Target sequence, a PIN domain-containing protein from the Patescibacteria group: MRIFVDSDVVVSSFLSQLGAAHFLLSITSIQIFISSLSKKGLETVIKRLGIGSDMLTTLIKNNLEVAILSESLSEIKESFKQYVLDENDAHILAGAKAAKANFLITYNVKDFKIEKIKQDLGILALTPGNFLQYLRSIE

Starting binder sequence, an 83-residue minibinder: MKLNVSEEEGIKILSAVAKTFMKISGEFDDEKRSKITRAIFSLAESSGRSKEDAEDAEKVFQIFKSYPEDQFPEALREAAKAI

In silico complex, binder last:
Amino acid sequence: MRIFVDSDVVVSSFLSQLGAAHFLLSITSIQIFISSLSKKGLETVIKRLGIGSDMLTTLIKNNLEVAILSESLSEIKESFKQYVLDENDAHILAGAKAAKANFLITYNVKDFKIEKIKQDLGILALTPGNFLQYLRSIE
Amino acid sequence: MKLNVSEEEGIKILSAVAKTFMKISGEFDDEKRSKITRAIFSLAESSGRSKEDAEDAEKVFQIFKSYPEDQFPEALREAAKAI
Repeated sequence: MRIFVDSDVVVSSFLSQLGAAHFLLSITSIQIFISSLSKKGLETVIKRLGIGSDMLTTLIKNNLEVAILSESLSEIKESFKQYVLDENDAHILAGAKAAKANFLITYNVKDFKIEKIKQDLGILALTPGNFLQYLRSIE
Repeated sequence: MKLNVSEEEGIKILSAVAKTFMKISGEFDDEKRSKITRAIFSLAESSGRSKEDAEDAEKVFQIFKSYPEDQFPEALREAAKAI
């Protein structure tokens, strides 16, 4: 099973050890992805929060895989803007596709055109909590 | 929504909110933790985000701005009630 996580989920995992995102990113039986573009954005956000870059480095080393996005930002927006309400979110979906993800995990589900993404790309967009409920349902 | 203070002061308050939440996040239920996290992320990212999250972020920011540093846990408890 392959999942792609939005940057808000990664930040949530650092901020709350009792939260769904923290638990999700600790699961070792699934492949969890971010993109090379998300990694750069996270480095900026973590610096602004002042919570130490070591947390991100450790998480990437131990729990995440990085999908490389080699296209330009304008190419990504042109290819994926039809799936998102804000073209600045297009790279999240491009990352999910590059990772060959079955799921996109995000708190901002309503910013994504979920039905179109499912139909065209076969990707299911869920919140961290809803994804954990799904995992429990298939045990 | 933009911070109404210098960039340096805004980042200091943002970091205070994040660090306070990391210390006392266990006091909140899952729904409230999610709202606080989205508010923090909204302040940190400075890009497209939901109107509700931006409004919550503004409330959290203004409440912290009115509290001294040694009372930041109280500031977060008040902010959590407001959002």

The binder meets a largely helical site through its first two helices. From helix 1, Leu14, Ser15, Ala18 and Lys19 line the target segment from Arg48 to Gly50, while Phe21, Met22 and Ser25 gather around target Leu15 and Ser16. From helix 2, Ile40 spans target Leu15 and Leu49, and Thr37, Arg38 and Phe41 face a patch that includes target Asp8, Val11, Ser12 and Tyr107. All structures and effects described here are computational predictions, and real binding may differ.

Each candidate is compared with the parent sequence, meaning the best design up to that point.

## Candidate 1

F21R replaces a helix 1 phenylalanine that rests against target Leu15 and Ser16. The replacement pushes predicted binding sharply downward. The model cannot place this binder reliably, so new contacts are unknown. Plausibly, a charged side chain is a poor cover for the nonpolar target Leu15.

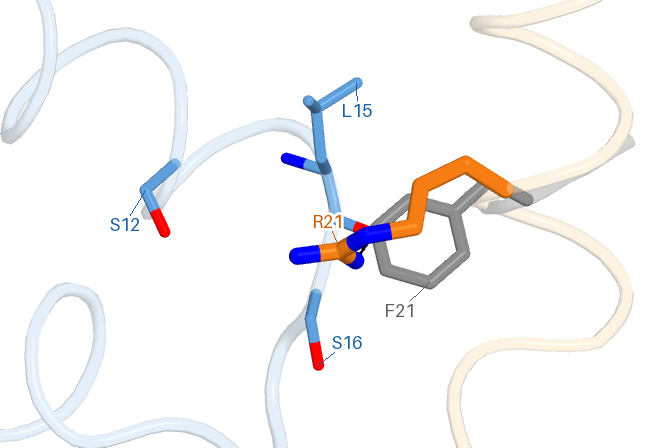
F21R beside target Ser12, Leu15 and Ser16, with the old side chain in gray, the new one in orange and target residues in blue. Each close-up shows one of several predicted models, with close polar atoms joined by dashes; the discussion ignores those that don't recur across predictions.

## Candidate 2

S15W replaces a serine hydrogen-bonded to the backbone of target Leu49, and R33I replaces a helix 2 arginine that grazes target Ser16, Leu18 and Gly19. Computed affinity for the target worsens greatly. No dependable complex emerges. Tryptophan may be too bulky here, but either replacement could be responsible.

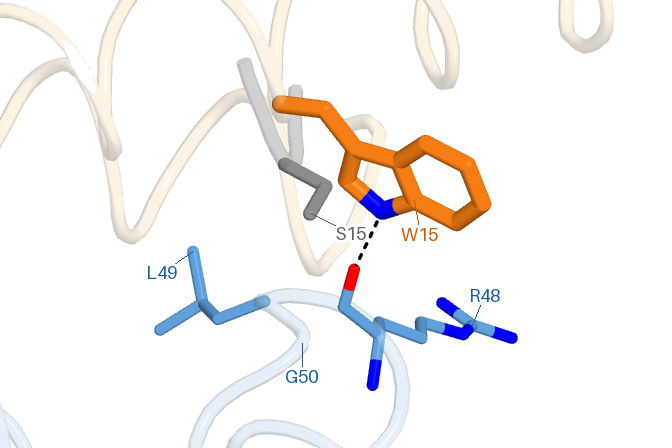
S15W with target Arg48, Leu49 and Gly50.

## Candidate 3

D30Y changes a helix 2 aspartate in marginal contact with target Leu18. With D30Y, the binder is expected to bind about as tightly, and the parent sequence is kept. The new ring lies against target Tyr107, a contact that apparently brings little net benefit.

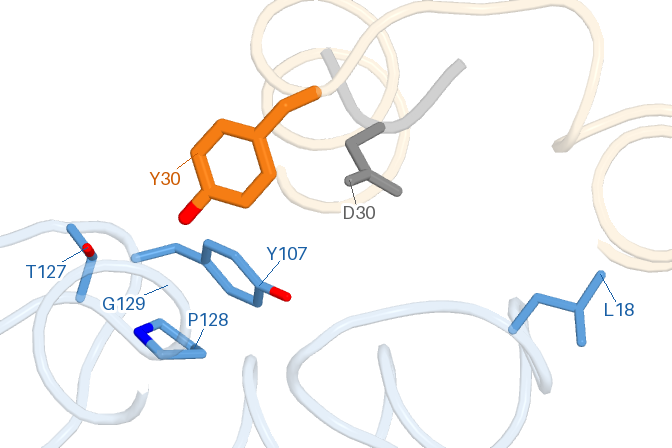
D30Y with target Leu18, Tyr107 and Thr127 to Gly129.

## Candidate 4

R33M alters only the arginine that skims target Ser16, Leu18 and Gly19. Its predicted effect on binding is unfavorable. The binder's placement becomes uncertain, and the sparse contacts of the original arginine do not explain the loss.

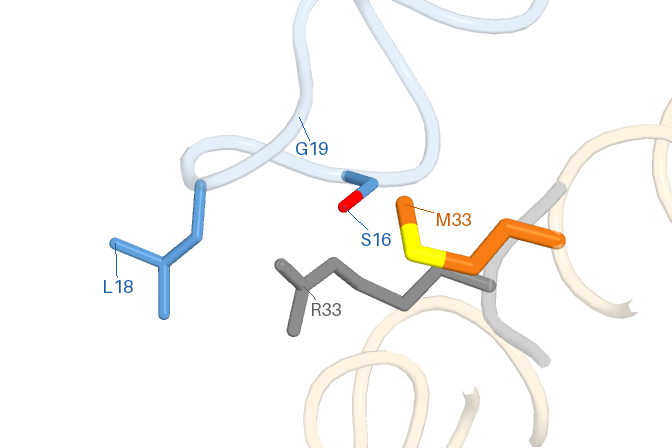
R33M near target Ser16, Leu18 and Gly19.

## Candidate 5

M22L replaces a helix 1 methionine that reaches target Leu15, Ile51 and Met55. This moves modelled binding downward. Of those partners, leucine keeps only Leu15, and binder Ala18 also loses target Leu49. The shorter, branched side chain probably fits this nonpolar patch less well than flexible methionine.

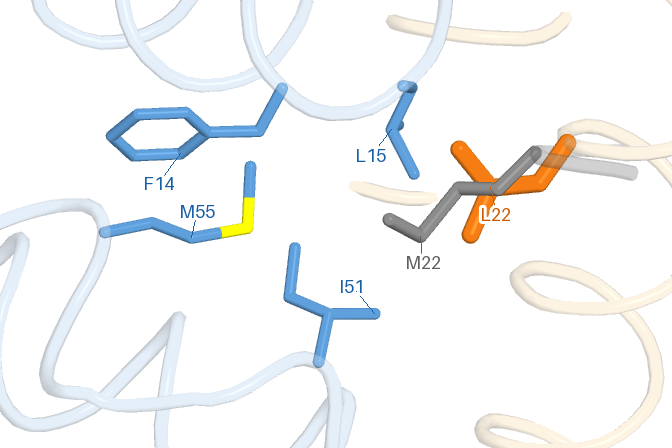
M22L among target Phe14, Leu15, Ile51 and Met55.

## Candidate 6

S15R replaces the helix 1 serine that bonds to the backbone of target Leu49. Predicted affinity improves greatly, and this candidate becomes the parent sequence.

The arginine hydrogen-bonds to the backbone of target Lys47 and Arg48 and lies along Leu49 and Gly50. A target helix ends here, and the exposed carbonyls at such an end generally welcome a positive group, which may explain the gain. It comes despite lost contacts between binder Ala18 and target Leu49 and between binder Met22 and target Ile51.

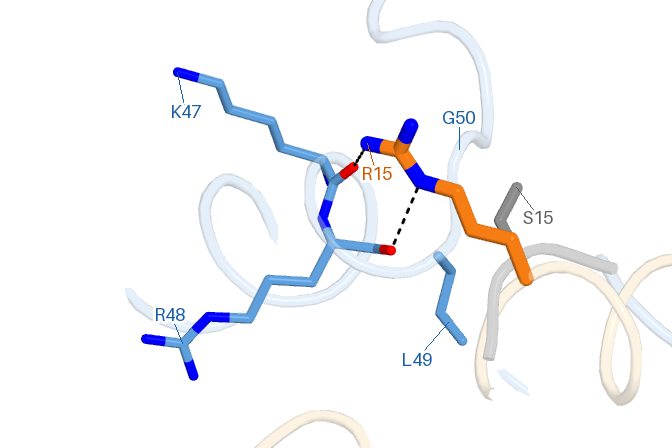
S15R beside target Lys47, Arg48, Leu49 and Gly50.

## Candidate 7

S34G removes a helix 2 side chain that only brushes target Tyr107. With S34G, the binder is expected to bind more tightly, and the replacement is carried forward.

Glycine likewise makes minimal contact with that tyrosine. Binder Arg38, however, gains a salt bridge to target Asp8 and a contact with Asn108, while binder Arg49 loses its bridges to target Asp6 and Asp8. Since glycine usually destabilizes helices, the benefit may be indirect, perhaps from letting helix 2 settle differently.

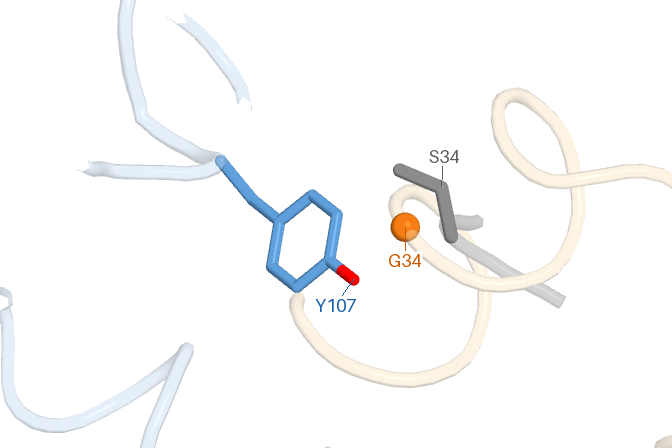
S34G next to target Tyr107.

## Candidate 8

R38I and F41V both alter helix 2. Binder Arg38 touches target Tyr107 and Asn108 and forms a salt bridge with Asp8, while binder Phe41 covers target Ser7, Asp8, Val11 and Val45. The pair's computed effect on binding is favorable, and both enter the parent sequence.

Ile38 retains target Tyr107, and Val41 retains target Val11 and Val45. Binder Thr37 now reaches target Val11, and binder Arg49 regains its bridge to target Asp8. Compact nonpolar side chains may preserve the hydrophobic contacts while leaving room around that aspartate, although neither replacement can be credited separately.

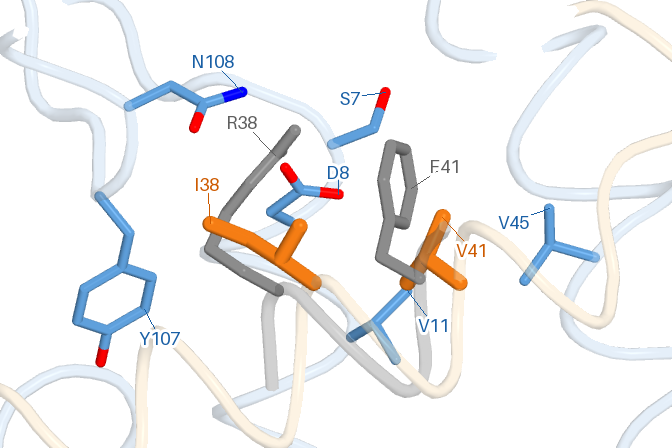
R38I and F41V with target Ser7, Asp8, Val11, Val45, Tyr107 and Asn108.

## Candidate 9

I11D changes a helix 1 isoleucine at the fringe of target Arg48, and I38W enlarges the residue against target Tyr107. Together they drive predicted binding steeply downward.

Asp11 forms a salt bridge with target Arg48 as binder Glu7 loses its own. Trp38 leaves target Tyr107 for Asp8 and Asn108, and binder Val41 and Arg49 lose target Val45 and Asp8, respectively. New contacts further along the binder do not compensate. The large ring may disturb the seating of helix 2, though the aspartate could share the blame.

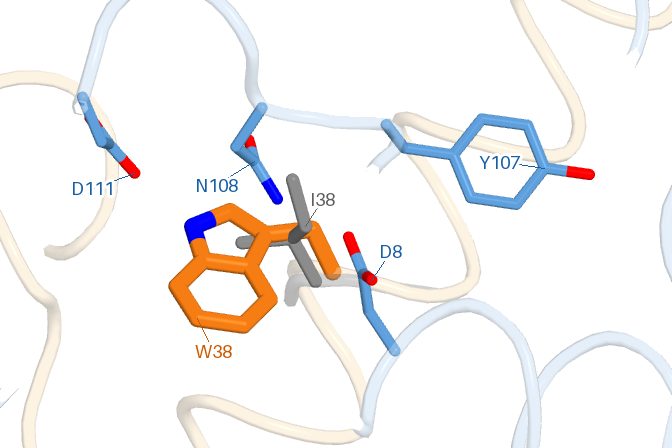
I38W with target Asp8, Tyr107, Asn108 and Asp111.

## Candidate 10

E7H replaces the helix 1 glutamate that forms a salt bridge with target Arg48. Modelled affinity is roughly maintained, and the parent sequence stands. Histidine finds no lasting partner, while binder Ile11 settles against target Arg48. The bridge is probably either worth little or offset by this contact.

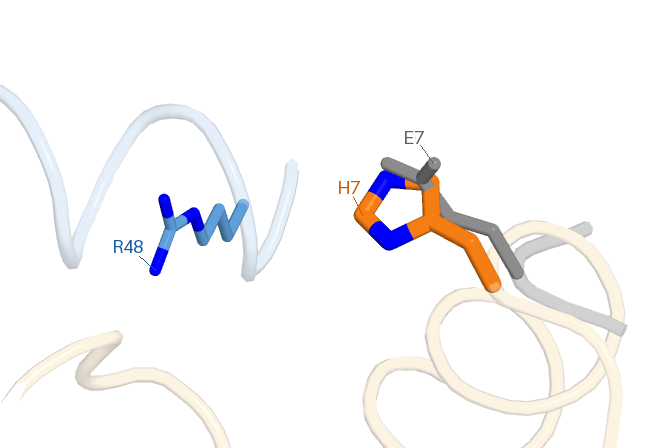
E7H near target Arg48.

## Candidate 11

M22K replaces the methionine whose only substantial partner is now target Leu15. With M22K, the binder is expected to bind about as tightly, and methionine is retained. Lysine keeps the same contact, presumably because its flexible hydrocarbon stem can mimic methionine while its charge stays in water.

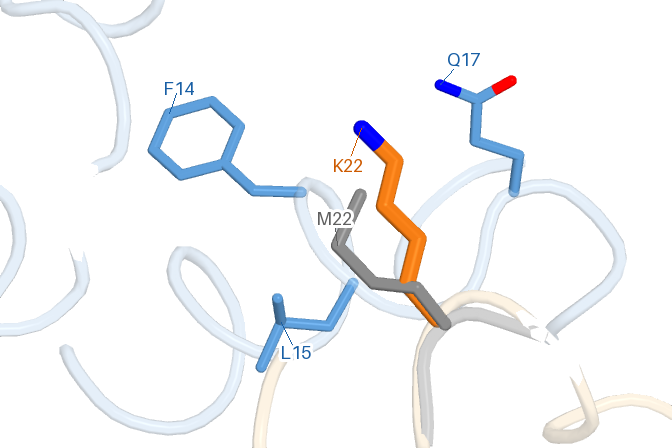
M22K with target Phe14, Leu15 and Gln17.

## Candidate 12

I38Q replaces the isoleucine against target Tyr107, and L43V shortens a helix 2 leucine that scarcely reaches target Arg48. Their predicted effect on binding is strongly unfavorable.

Gln38 trades target Tyr107 for contact with Asp8 and a hydrogen bond to Asn108. Val43 remains peripheral, and binder Glu52 gains a salt bridge to target Lys110. As in Candidate 9, position 38 shifts toward polar residues that may be costly to strip of water, but in both cases a second replacement clouds the cause.

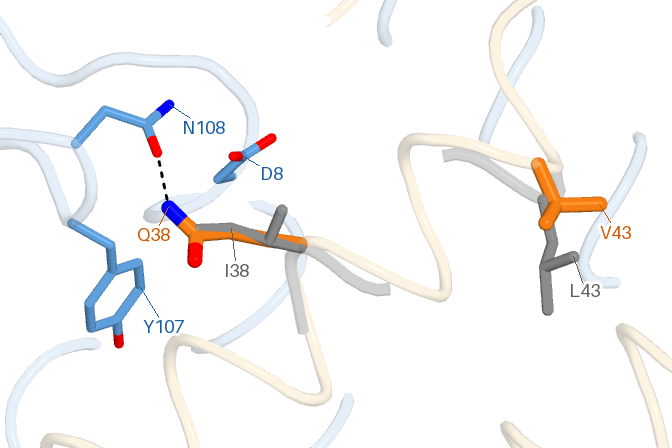
I38Q and L43V with target Asp8, Tyr107 and Asn108.

## Candidate 13

L14F enlarges a helix 1 leucine lying against target Arg48 and Leu49, and E52A trims a helix 3 glutamate in faint contact with target Lys110. The pair leaves computed binding essentially where it is and is not adopted.

Phe14 keeps both partners, and Ala52 has no persistent contact. Binder Phe21 gains target Ser16, and binder Glu45 takes over target Val45 from Ala44. Position 14 seems to accommodate either nonpolar side chain.

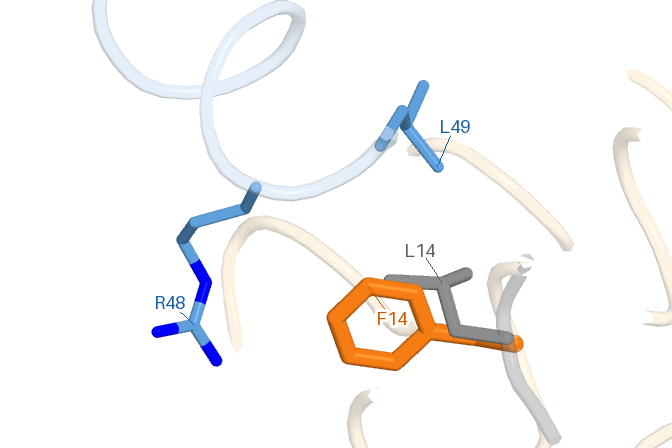
L14F beside target Arg48 and Leu49.

## Candidate 14

D30I replaces an aspartate that, in the current parent sequence, hydrogen-bonds to the backbone of target Gly129. Predicted affinity worsens.

Isoleucine makes no stable contact. Binder Thr37 loses target Asp8 and Val11, and binder Val41 shifts from target Val45 to Asp8, although polar contacts form elsewhere. Unlike the earlier tyrosine, isoleucine finds no substitute partner, which may unsettle helix 2.

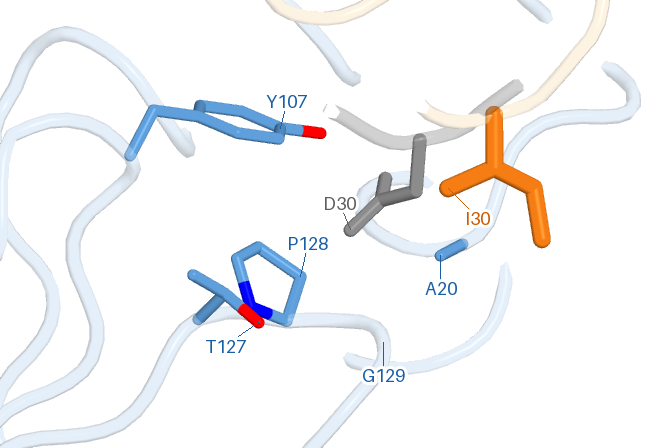
D30I with target Ala20, Tyr107 and Thr127 to Gly129.

## Candidate 15

S50R lengthens a loop serine that just reaches target Asp86. With S50R, the binder is expected to hold about as tightly, so serine stays. Arginine leans on target Asp86 and forms a salt bridge with Asp111. The cost of ordering and dehydrating a long side chain may cancel the attraction.

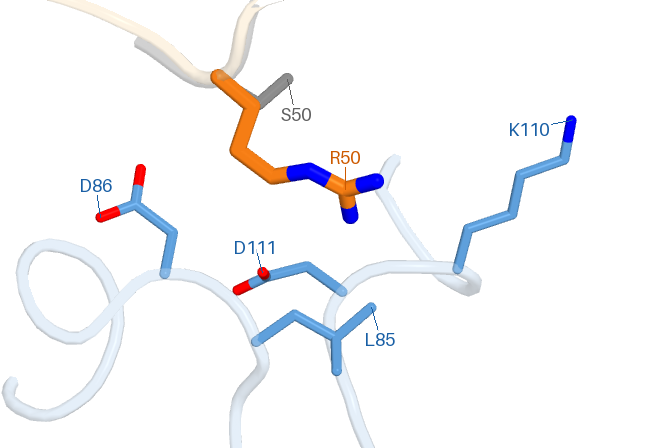
S50R near target Leu85, Asp86, Lys110 and Asp111.

## Candidate 16

R49K changes the loop arginine bridged to target Asp8. Its modelled effect on binding is essentially null, and arginine is kept. Lysine pairs with target Asp89 instead, while helix 2 gains some contacts and loses others. This acidic region appears to offer a positive side chain alternative partners.

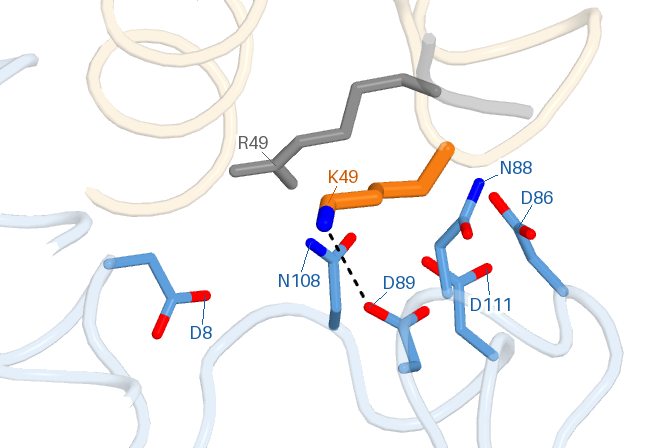
R49K among target Asp8, Asp86, Asp89 and Asp111.

## Candidate 17

R15K replaces the arginine bonded to the backbone of target Lys47 and Arg48, and R33A truncates the one lightly touching target Ser16, Gly19 and Ala20. Together they move predicted binding in neither direction, and the parent sequence is unchanged.

Lys15 stays against target Leu49 without the hydrogen bonds, and Ala33 makes no regular contact. Binder Glu7 and Ser25 lose their polar links to target Arg48 and Ser16, while binder Phe21 gains contact with that serine. Unless the replacements offset each other, length and positive charge may matter more at position 15 than particular bonds, and position 33 does not strictly need arginine.

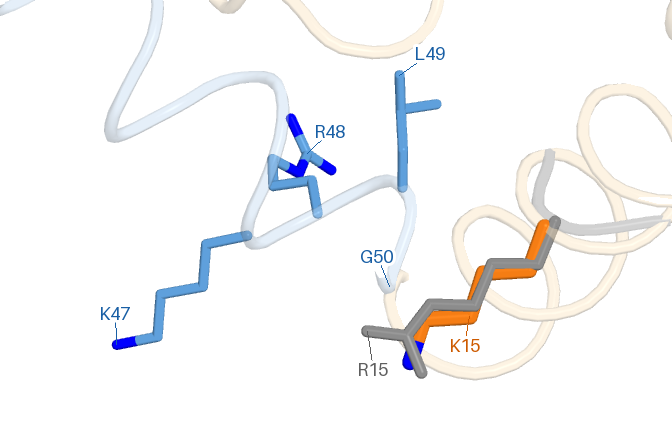
R15K beside target Lys47, Arg48, Leu49 and Gly50.

## Candidate 18

S50K replaces the loop serine at the edge of target Asp86. Computed affinity is about the same, and the replacement is not retained. Lysine forms a salt bridge with target Asp111, while binder Ile38 loses target Tyr107. As with arginine here, an added charge pair seems to bring no net gain.

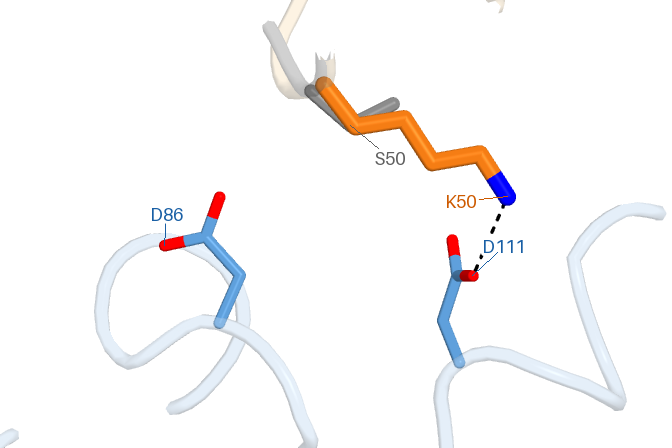
S50K near target Asp86 and Asp111.

## Final design and preferences of the site

The best design is Candidate 8, which carries S15R, S34G, R38I and F41V. It is predicted to bind far better than the starting binder, and its interface is modelled with confidence.

Final sequence: MKLNVSEEEGIKILRAVAKTFMKISGEFDDEKRGKITIAIVSLAESSGRSKEDAEDAEKVFQIFKSYPEDQFPEALREAAKAI

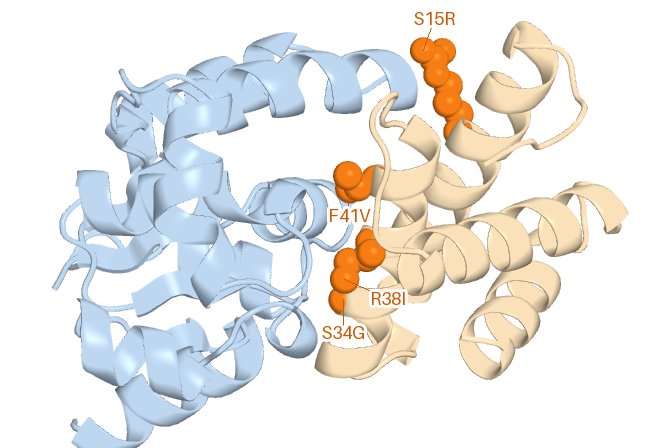
The final complex, with the target in pale blue, the binder in pale orange and side chains that differ from the start as orange spheres.

The predictions favor a nonpolar center, with binder Leu14, Phe21, Met22, Ile40 and Ala44 covering target Leu15 and Leu49. Beside it, they favor a long, positive side chain at binder position 15, facing the end of the target helix. Arginine there gives the largest computed gain, and lysine appears tolerable.

On binder helix 2, they favor glycine at 34 and the compact pair Ile38 and Val41, facing target Tyr107, Val11 and Val45. Binder Asp30 supplies a hydrogen bond to target Gly129, and either arginine or lysine at binder position 49 suits the target's acidic patch.

The predictions disfavor arginine at binder position 21, leucine at 22, isoleucine at 30 and methionine at 33. Tryptophan at 15 and tryptophan or glutamine at 38 also warrant caution, though each appears only alongside another replacement. Peripheral salt bridges from binder positions 7 and 50 make little difference to expected affinity, so the fit of the two helices appears to matter more than added polar contacts at the rim.